The target was a DUF4783 domain-containing protein from Flavobacterium alkalisoli.

Target sequence: MKKITLLLFLFLGLSSFAQENGVFVVSEGDKKITVVLDTKLPYLELNKPTLLKTYFENIDIKNSSSIARGLRKKEQCGDNCAAWELIIDEKGVVDGYFKITFYYELSGDRENKKMYVSIPVKD

Starting nanobody, numbered sequentially rather than by an antibody scheme: QVQLQESGGGLVQAGGSLRLSCAASGSVSSGYPMGWYRQAPGKQREFVAISLETQIFYAGSVKGRFTISRDNAKNTVYLQMNSLEPEDTAVYYCNVDGGRPEYWGQGTQVTVSA

Predicted starting complex, target first:
Amino acid sequence: MKKITLLLFLFLGLSSFAQENGVFVVSEGDKKITVVLDTKLPYLELNKPTLLKTYFENIDIKNSSSIARGLRKKEQCGDNCAAWELIIDEKGVVDGYFKITFYYELSGDRENKKMYVSIPVKD
Amino acid sequence: QVQLQESGGGLVQAGGSLRLSCAASGSVSSGYPMGWYRQAPGKQREFVAISLETQIFYAGSVKGRFTISRDNAKNTVYLQMNSLEPEDTAVYYCNVDGGRPEYWGQGTQVTVSA
């Protein structure tokens, strides 16, 4: 049952699954960005510091930026990993969601792209 | 409702400088990224720069030549464009990424002659 459902999502090219345990994924083609909350919760809470990591597949992290209100870079945790501190407030929340936007440039193409994740915010 | 008005475009010789401004009217949260895109004739609109507080990202083609800045008290974003090249010729659009929808200005023409 579980494996069949996961396989169907992969064949259909769905980009927004596996949000359990504080993991949020967005993808376009072979480009993939994974956000992992240290809380392992599938939501953010207002005014509470949250640590998170962003992982980039087939995107050069040095030619990218992760942009959201209250997001502050802590350190790079690998060639394709960055660690962040996030403290959200109501100004960054739209319709119960908090958006993190990733701007990046494809090497060789010089084409600029963006993707985003929307993370639920607990009341 | 957000309305964006660009200004500061014009004709300049290669190697010259221009400063673009984009004033936002209406409700614009300081939590929304603001930035610049451009579109040359016959090309797709391309990203130039984005800013949210201290978070800034530039397209590689303008990095080191262009500087984005923002005055949240005036709801205004600026683009200082130095060392302009003919390839920078385009209509420059202001953008506010407020989630849904994004807001766009009407554009200001920048023309860089050889």

Every structure and outcome here came from computational prediction, and none was measured in an assay.

The first trial changed the binder from E to W at position 53 in CDR2 and from G to I at position 99 in CDR3. E53 had formed a salt bridge with target R69, while G99 had only grazed target K99. Predicted binding went down. W53 found no lasting partner, I99 merely brushed target V94, and binder L52 lost its contact with R69. Removing a carboxylate from beside an arginine was a likely cost, and the starting design was kept.

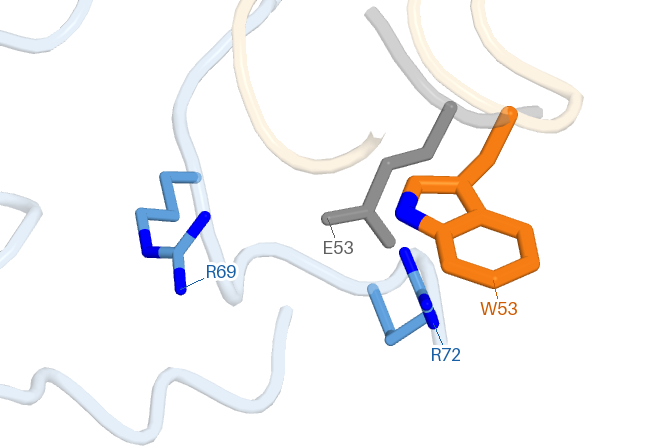
E to W at position 53 near target R69 and R72, with the old side chain in gray, the new one in orange and target residues in blue. In every panel, a dashed line is a polar contact in that particular model; the discussion ignores those that don't recur across predictions.

Trial 2 combined F to V at position 57 in CDR2 with R to Y at position 100 in CDR3. F57 had lain across target N63, S64, S65 and Y103, and R100 had made no steady contact. With these in place, the binder was predicted to bind better, and it became the best design so far. V57 touched target S65, I67 and Y103, Y100 reached target F11, and binder Y37 engaged target K114. Trading an unpaired positive charge for an aromatic ring may have suited this lysine-rich target, though neither substitution was tested alone.

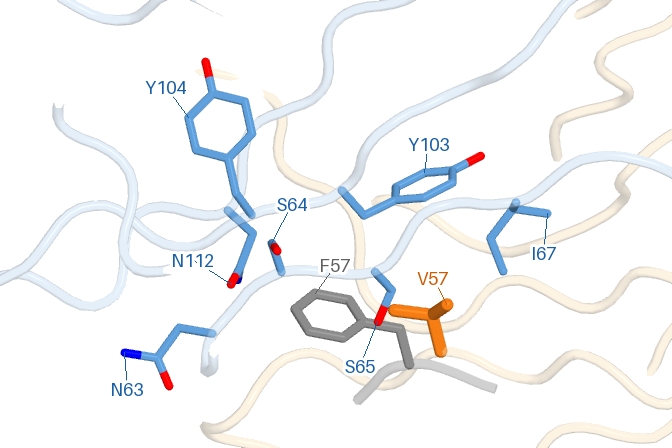
F to V at position 57, with target N63, S64, S65, I67 and Y103.

Trial 3 made L to F at position 52 in CDR2 and G to A at position 99. L52 had rested against target I67, A68 and R69, and G99 had lightly touched target V94 and K99. Predicted affinity fell sharply. The model could not place this variant with confidence, so no contacts were available to explain the loss.

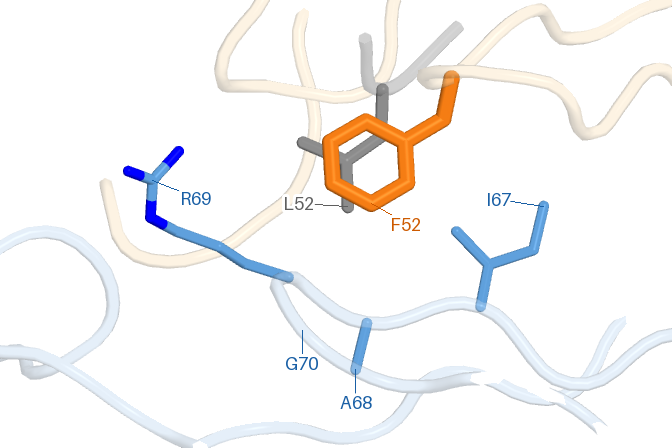
L to F at position 52, beside target I67, A68, R69 and G70.

Trial 4 brought D to E at position 97 and G to L at position 99, both in CDR3. D97 had made a salt bridge with target K99 and a hydrogen bond to target T101, whereas G99 had offered little contact. The swap left a much weaker binder in the prediction. E97 turned to target Y103 and K114, and L99 only skimmed target V94. Charge was conserved, so the extra reach of glutamate may have disturbed the polar arrangement, although the leucine could also have contributed.

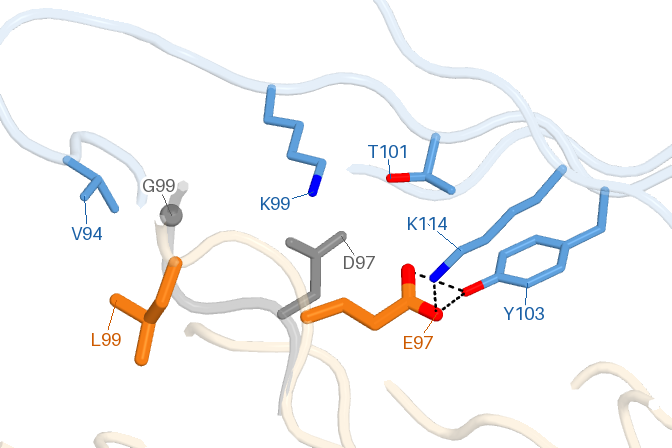
D to E at position 97 and G to L at position 99, with target V94, K99, T101, Y103 and K114.

Trial 5 paired G to S at position 31 in CDR1 with I to E at position 50 in CDR2. G31 had sat at the fringe of target R69, K91 and G92, and I50 had leaned on target Y103. Modelled binding dropped steeply. S31 hydrogen-bonded to the backbone of K91 and E50 to Y103, but binder Y32 left target V94. A carboxylate in a formerly nonpolar contact probably cost more in lost hydration than a hydrogen bond could repay.

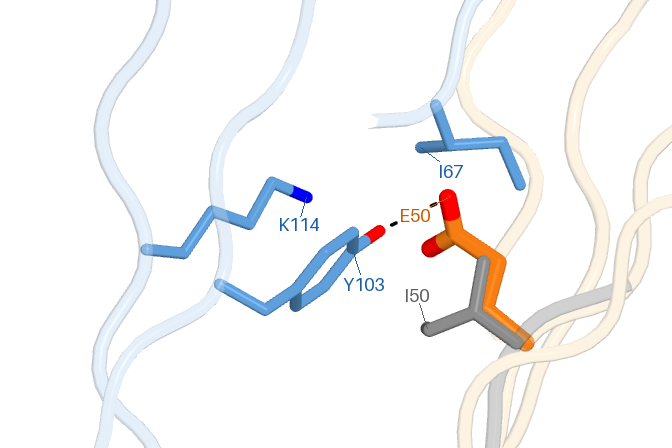
I to E at position 50, with target I67, Y103 and K114.

Trial 6 introduced N to R at position 95 and D to S at position 97, both in CDR3. N95 had been in marginal contact with target K114, and D97 had held target K99 and T101. With this pair, the binder was expected to bind far worse. No reliable complex emerged. Adding a positive charge and removing a negative one beside these lysines plausibly turned attraction into repulsion.

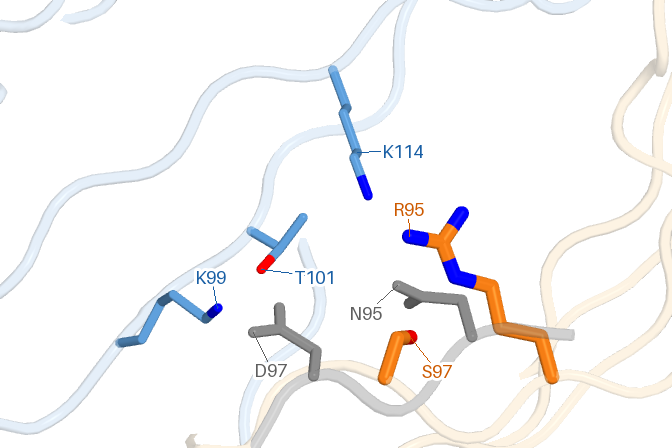
N to R at position 95 and D to S at position 97, near target K99, T101 and K114.

Trial 7 made Y to D at position 32 in CDR1 and V to F at position 57. Y32 had contacted target V94, and V57 had touched target S65, I67 and Y103. Predicted affinity went down. The binder shifted on the target, with F57 spreading over target N63, S64, S65, Y103 and Y104, while D32 only grazed target R69. Since the phenylalanine found ample contact, losing the tyrosine seemed the likelier cause.

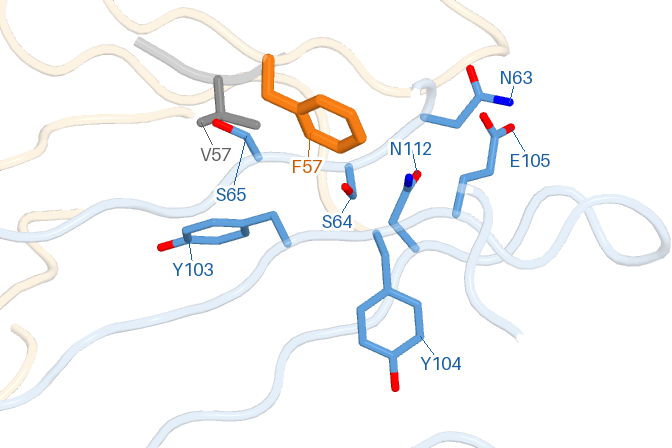
V to F at position 57, with target N63, S64, S65, Y103 and Y104.

Trial 8 joined G to A at position 31 with G to F at position 99. Both glycines had made only glancing contacts, G31 with target R69, K91 and G92, and G99 with target V94 and K99. The exchange gave a stronger predicted binder, which became the best design so far. A31 settled against R69 and K91, and F99 against V94. Binder P33 regained contact with target I67, and Y100 met target K99. Both substitutions filled space with nonpolar surface, and the ring may have reached V94 more effectively than isoleucine or leucine had.

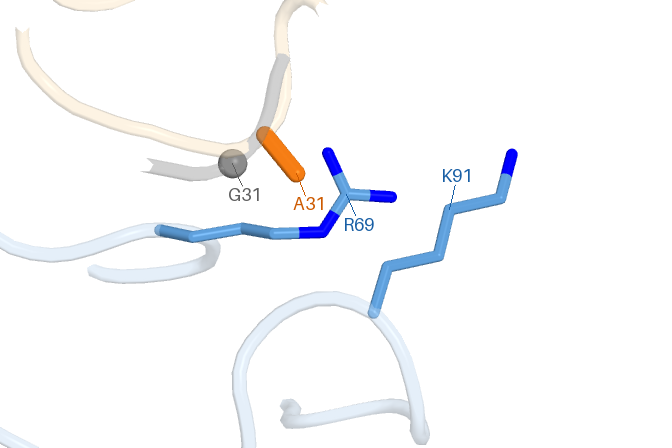
G to A at position 31, beside target R69 and K91.

Trial 9 changed CDR1 by A to G at position 31 and P to A at position 33. A31 had touched target R69 and K91, and P33 had rested on target I67. Computed binding fell a long way. G31 kept only faint contact and A33 had no steady partner. Glycine at 31 had been tolerated in earlier designs, which cast suspicion on the loss of proline, whose ring probably both covered I67 and constrained the loop.

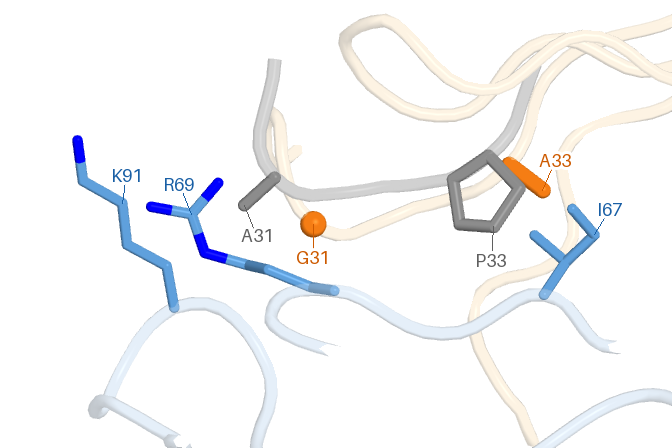
A to G at position 31 and P to A at position 33, with target I67, R69 and K91.

Trial 10 made D to A at position 97 and F to L at position 99. D97 had bonded to target K99 and T101, and F99 had covered target V94. So altered, the binder was predicted to bind much worse. Its placement was too uncertain to interpret, but the result fitted the pattern of large losses whenever D97 was replaced.

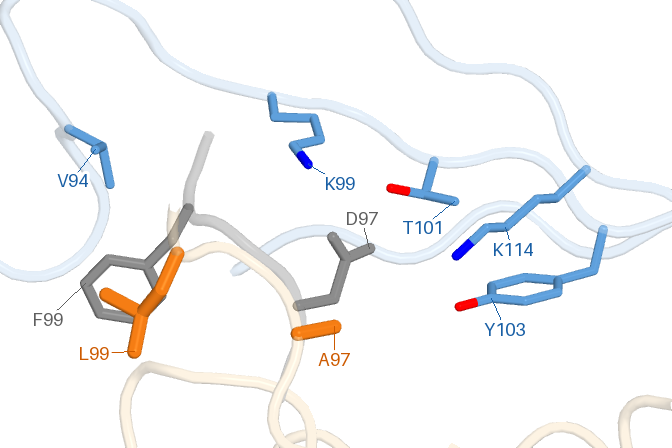
D to A at position 97 and F to L at position 99, with target V94, K99, T101, Y103 and K114.

Trial 11 combined V to F at position 57 with P to G at position 101 in CDR3. V57 had touched target S65 and I67, while P101 had no steady contact. Predicted affinity went up, making this the best design so far. F57 extended over target N63, S64, S65, Y103 and Y104, and binder E53 added a hydrogen bond to the backbone of target G70. G101 had no partner either, but may have let CDR3 relax, since F99 now also lay against target Y97 and K99. The same substitution at 57 had accompanied a loss in trial 7, so its partner or the surrounding design evidently mattered.

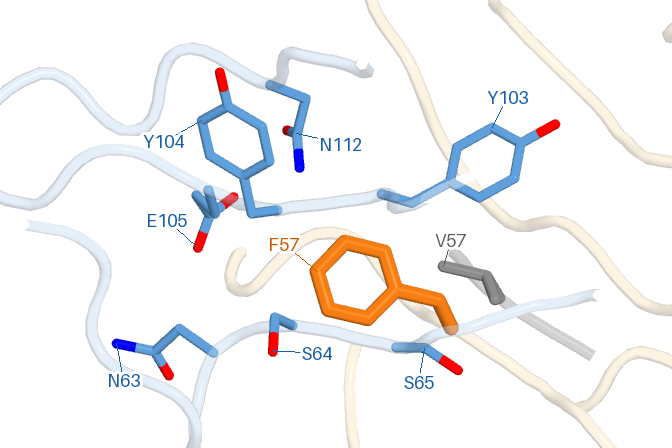
V to F at position 57, among target N63, S64, S65, Y103, Y104 and E105.

Trial 12 made A to G at position 31 and E to D at position 102 in CDR3. A31 had contacted target R69, and E102 had formed a salt bridge with target K114. The swap left an about equally good binder in the prediction, and it was not adopted. G31 only brushed R69, while D102 preserved the bridge. Acid length apparently mattered little here, and the tolerance of G31 strengthened the case that proline had been the important loss in trial 9.

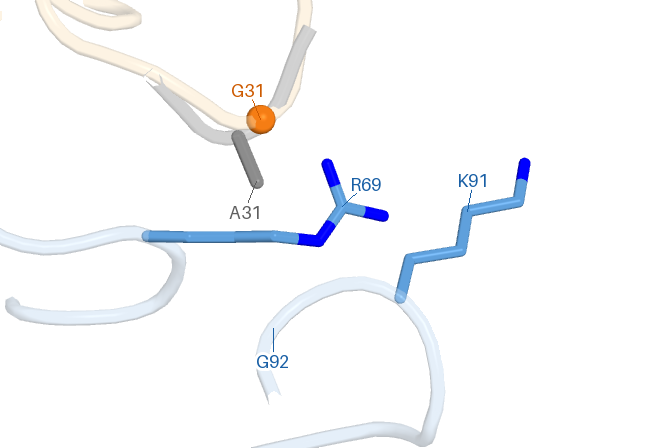
A to G at position 31, near target R69, K91 and G92.

Trial 13 paired S to E at position 30 in CDR1 with F to S at position 99. S30 had scarcely touched target R69. F99 had lain against target V94, Y97 and K99, with a backbone hydrogen bond to K99. Modelled binding declined. E30 made salt bridges with target R69 and K91, but S99 kept only the V94 contact. The new charge pairs seemingly could not make up for the lost aromatic surface.

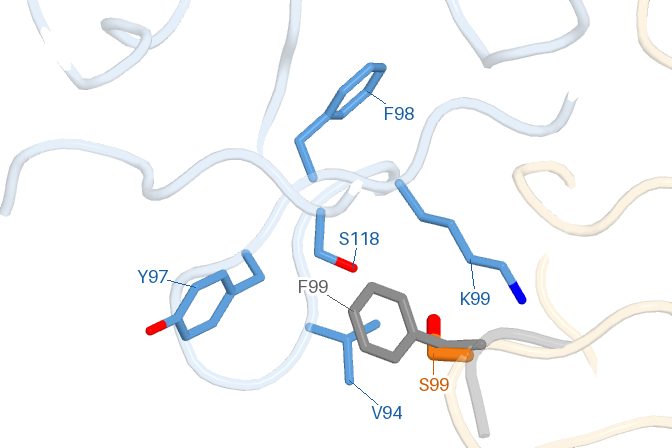
F to S at position 99, with target V94, Y97 and K99.

Trial 14 introduced F to M at position 57 and F to Y at position 99. F57 had spanned target N63 to S65 along with Y103 and Y104, and F99 had covered target V94, Y97 and K99. With both in place, the binder was expected to bind worse. M57 no longer reached N63, while Y99 kept the earlier contacts and added a hydrogen bond to target S118. Flexible methionine may have fitted less well than a flat ring, though a cost from the tyrosine hydroxyl was not excluded.

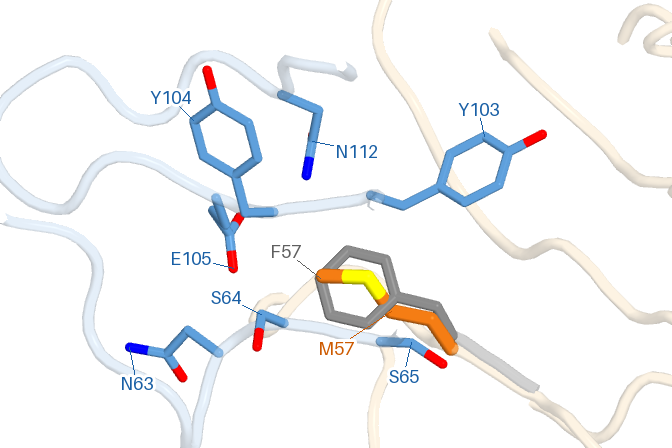
F to M at position 57, with target N63, S64, S65, Y103 and Y104.

Trial 15 made S to K at position 29 in CDR1 and L to F at position 52. S29 had been at the edge of target K91, and L52 had contacted target I67, A68 and R69. Predicted affinity decreased. K29 found no partner, F52 retained the leucine's contacts, and binder R38 came close to the like-charged target R110. Charge repulsion or a poorer fit of the larger ring might have been responsible, but the contacts did not settle it.

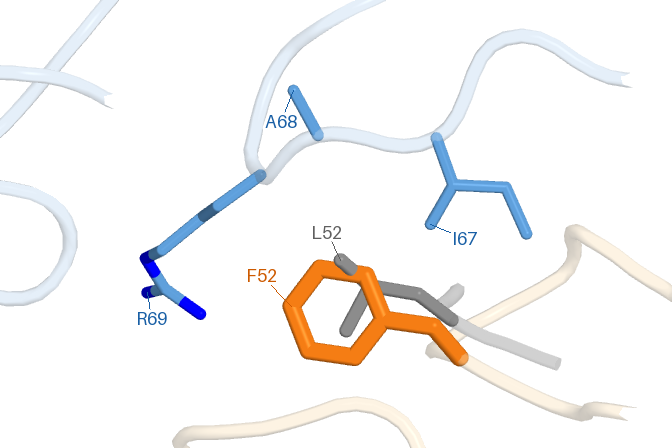
L to F at position 52, against target I67, A68 and R69.

Trial 16 combined F to M at position 57 with F to E at position 99. The old rings had covered the target's N63 to S65, Y103 and Y104 patch and its V94, Y97 and K99 patch, respectively. Exchanging them gave a far weaker predicted binder. M57 lost N63 and Y104, and E99 touched only V94, forming no salt bridge with K99. This variant differed from that of trial 14 only at position 99, so glutamate fared worse there than tyrosine, probably because the site rewarded ring contact more than charge.

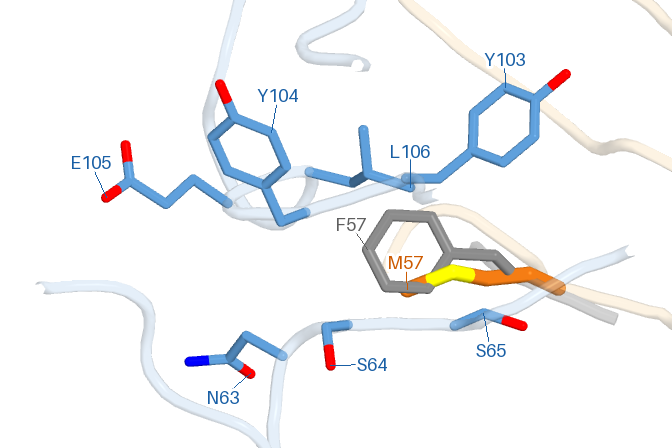
F to M at position 57, shown with target N63, S64, S65, Y103 and Y104.

Trial 17 brought L to V at position 52 and G to D at position 98 in CDR3. L52 had lain along target I67, A68 and R69, and the backbone of G98 had hydrogen-bonded to target K99. Computed binding dropped greatly. The model found no dependable arrangement for the complex. Valine may have been too short, or a side chain at 98 may have distorted the loop.

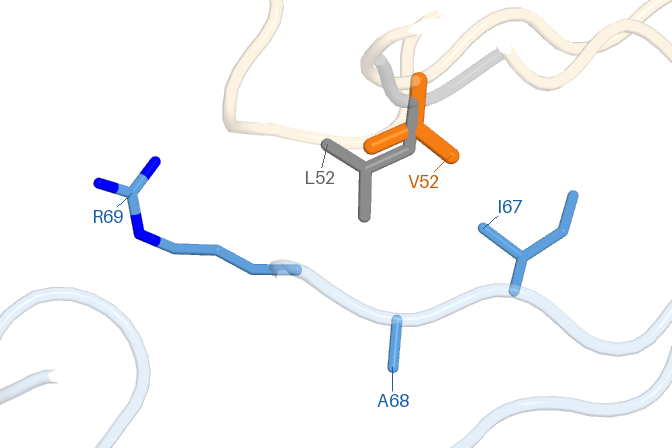
L to V at position 52, beside target I67, A68 and R69.

Trial 18 made Y to Q at position 32 and A to P at position 59 in CDR2. Y32 had lightly touched target V94, and A59 had done the same with target E105 and N112. With these substitutions, the binder was predicted to bind worse. Q32 had no steady contact and P59 only grazed E105. Binder E53 lost its bond to target G70, and F57 left target Y104. The proline may have strained CDR2, though losing Y32 had also accompanied a decline in trial 7.

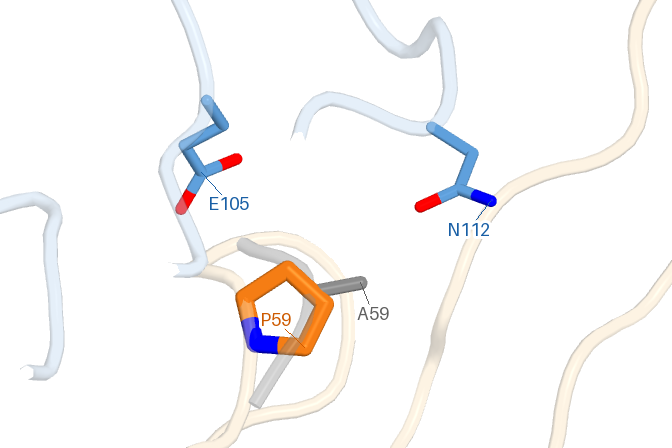
A to P at position 59, near target E105 and N112.

The best design overall came from trial 11, and its predicted binding was far better than that of the start. It carried G to A at position 31, G to F at position 99, R to Y at position 100 and P to G at position 101, with position 57 back to phenylalanine.

Final sequence: QVQLQESGGGLVQAGGSLRLSCAASGSVSSAYPMGWYRQAPGKQREFVAISLETQIFYAGSVKGRFTISRDNAKNTVYLQMNSLEPEDTAVYYCNVDGFYGEYWGQGTQVTVSA

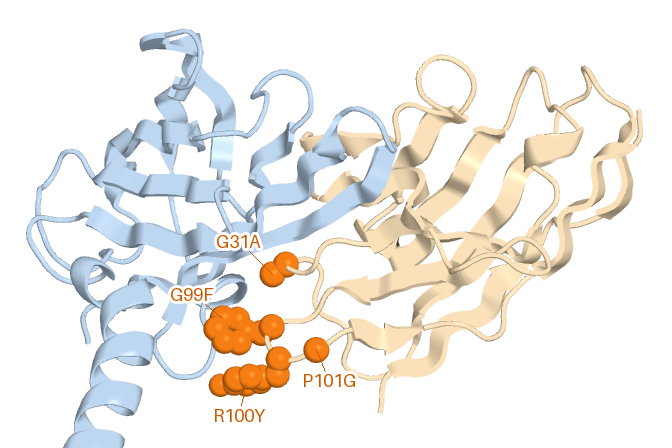
The whole final complex, with the target in pale blue, the binder in pale orange and side chains that differ from the start as orange spheres.

The predictions favored a binder that combined broad nonpolar contacts with well-placed acids, although paired substitutions left most individual contributions uncertain. In the final model, binder F57 covered target N63 to S65, Y103 and Y104, assisted at Y103 by F47 and I50. Binder P33, L52 and Q55 gathered around target I67. Binder F99 lay against target V94, Y97 and K99, and Y100 touched V94 and hydrogen-bonded to target D95. Among the binder's acids, E53 paired with target R69, aspartate at 97 with target K114 or K99 depending on the design, and either glutamate or aspartate at 102 with K114.

The favored binder also kept Y32, had a small residue at 31, and had glycine at 98 and 101. The predictions argued against replacing D97, even with glutamate, and against losing P33, resizing L52, charging position 50, placing proline at 59, giving up the ring at 99 or adding positive charge near the target's lysines. New hydrogen bonds and salt bridges did not rescue designs that had surrendered nonpolar contact.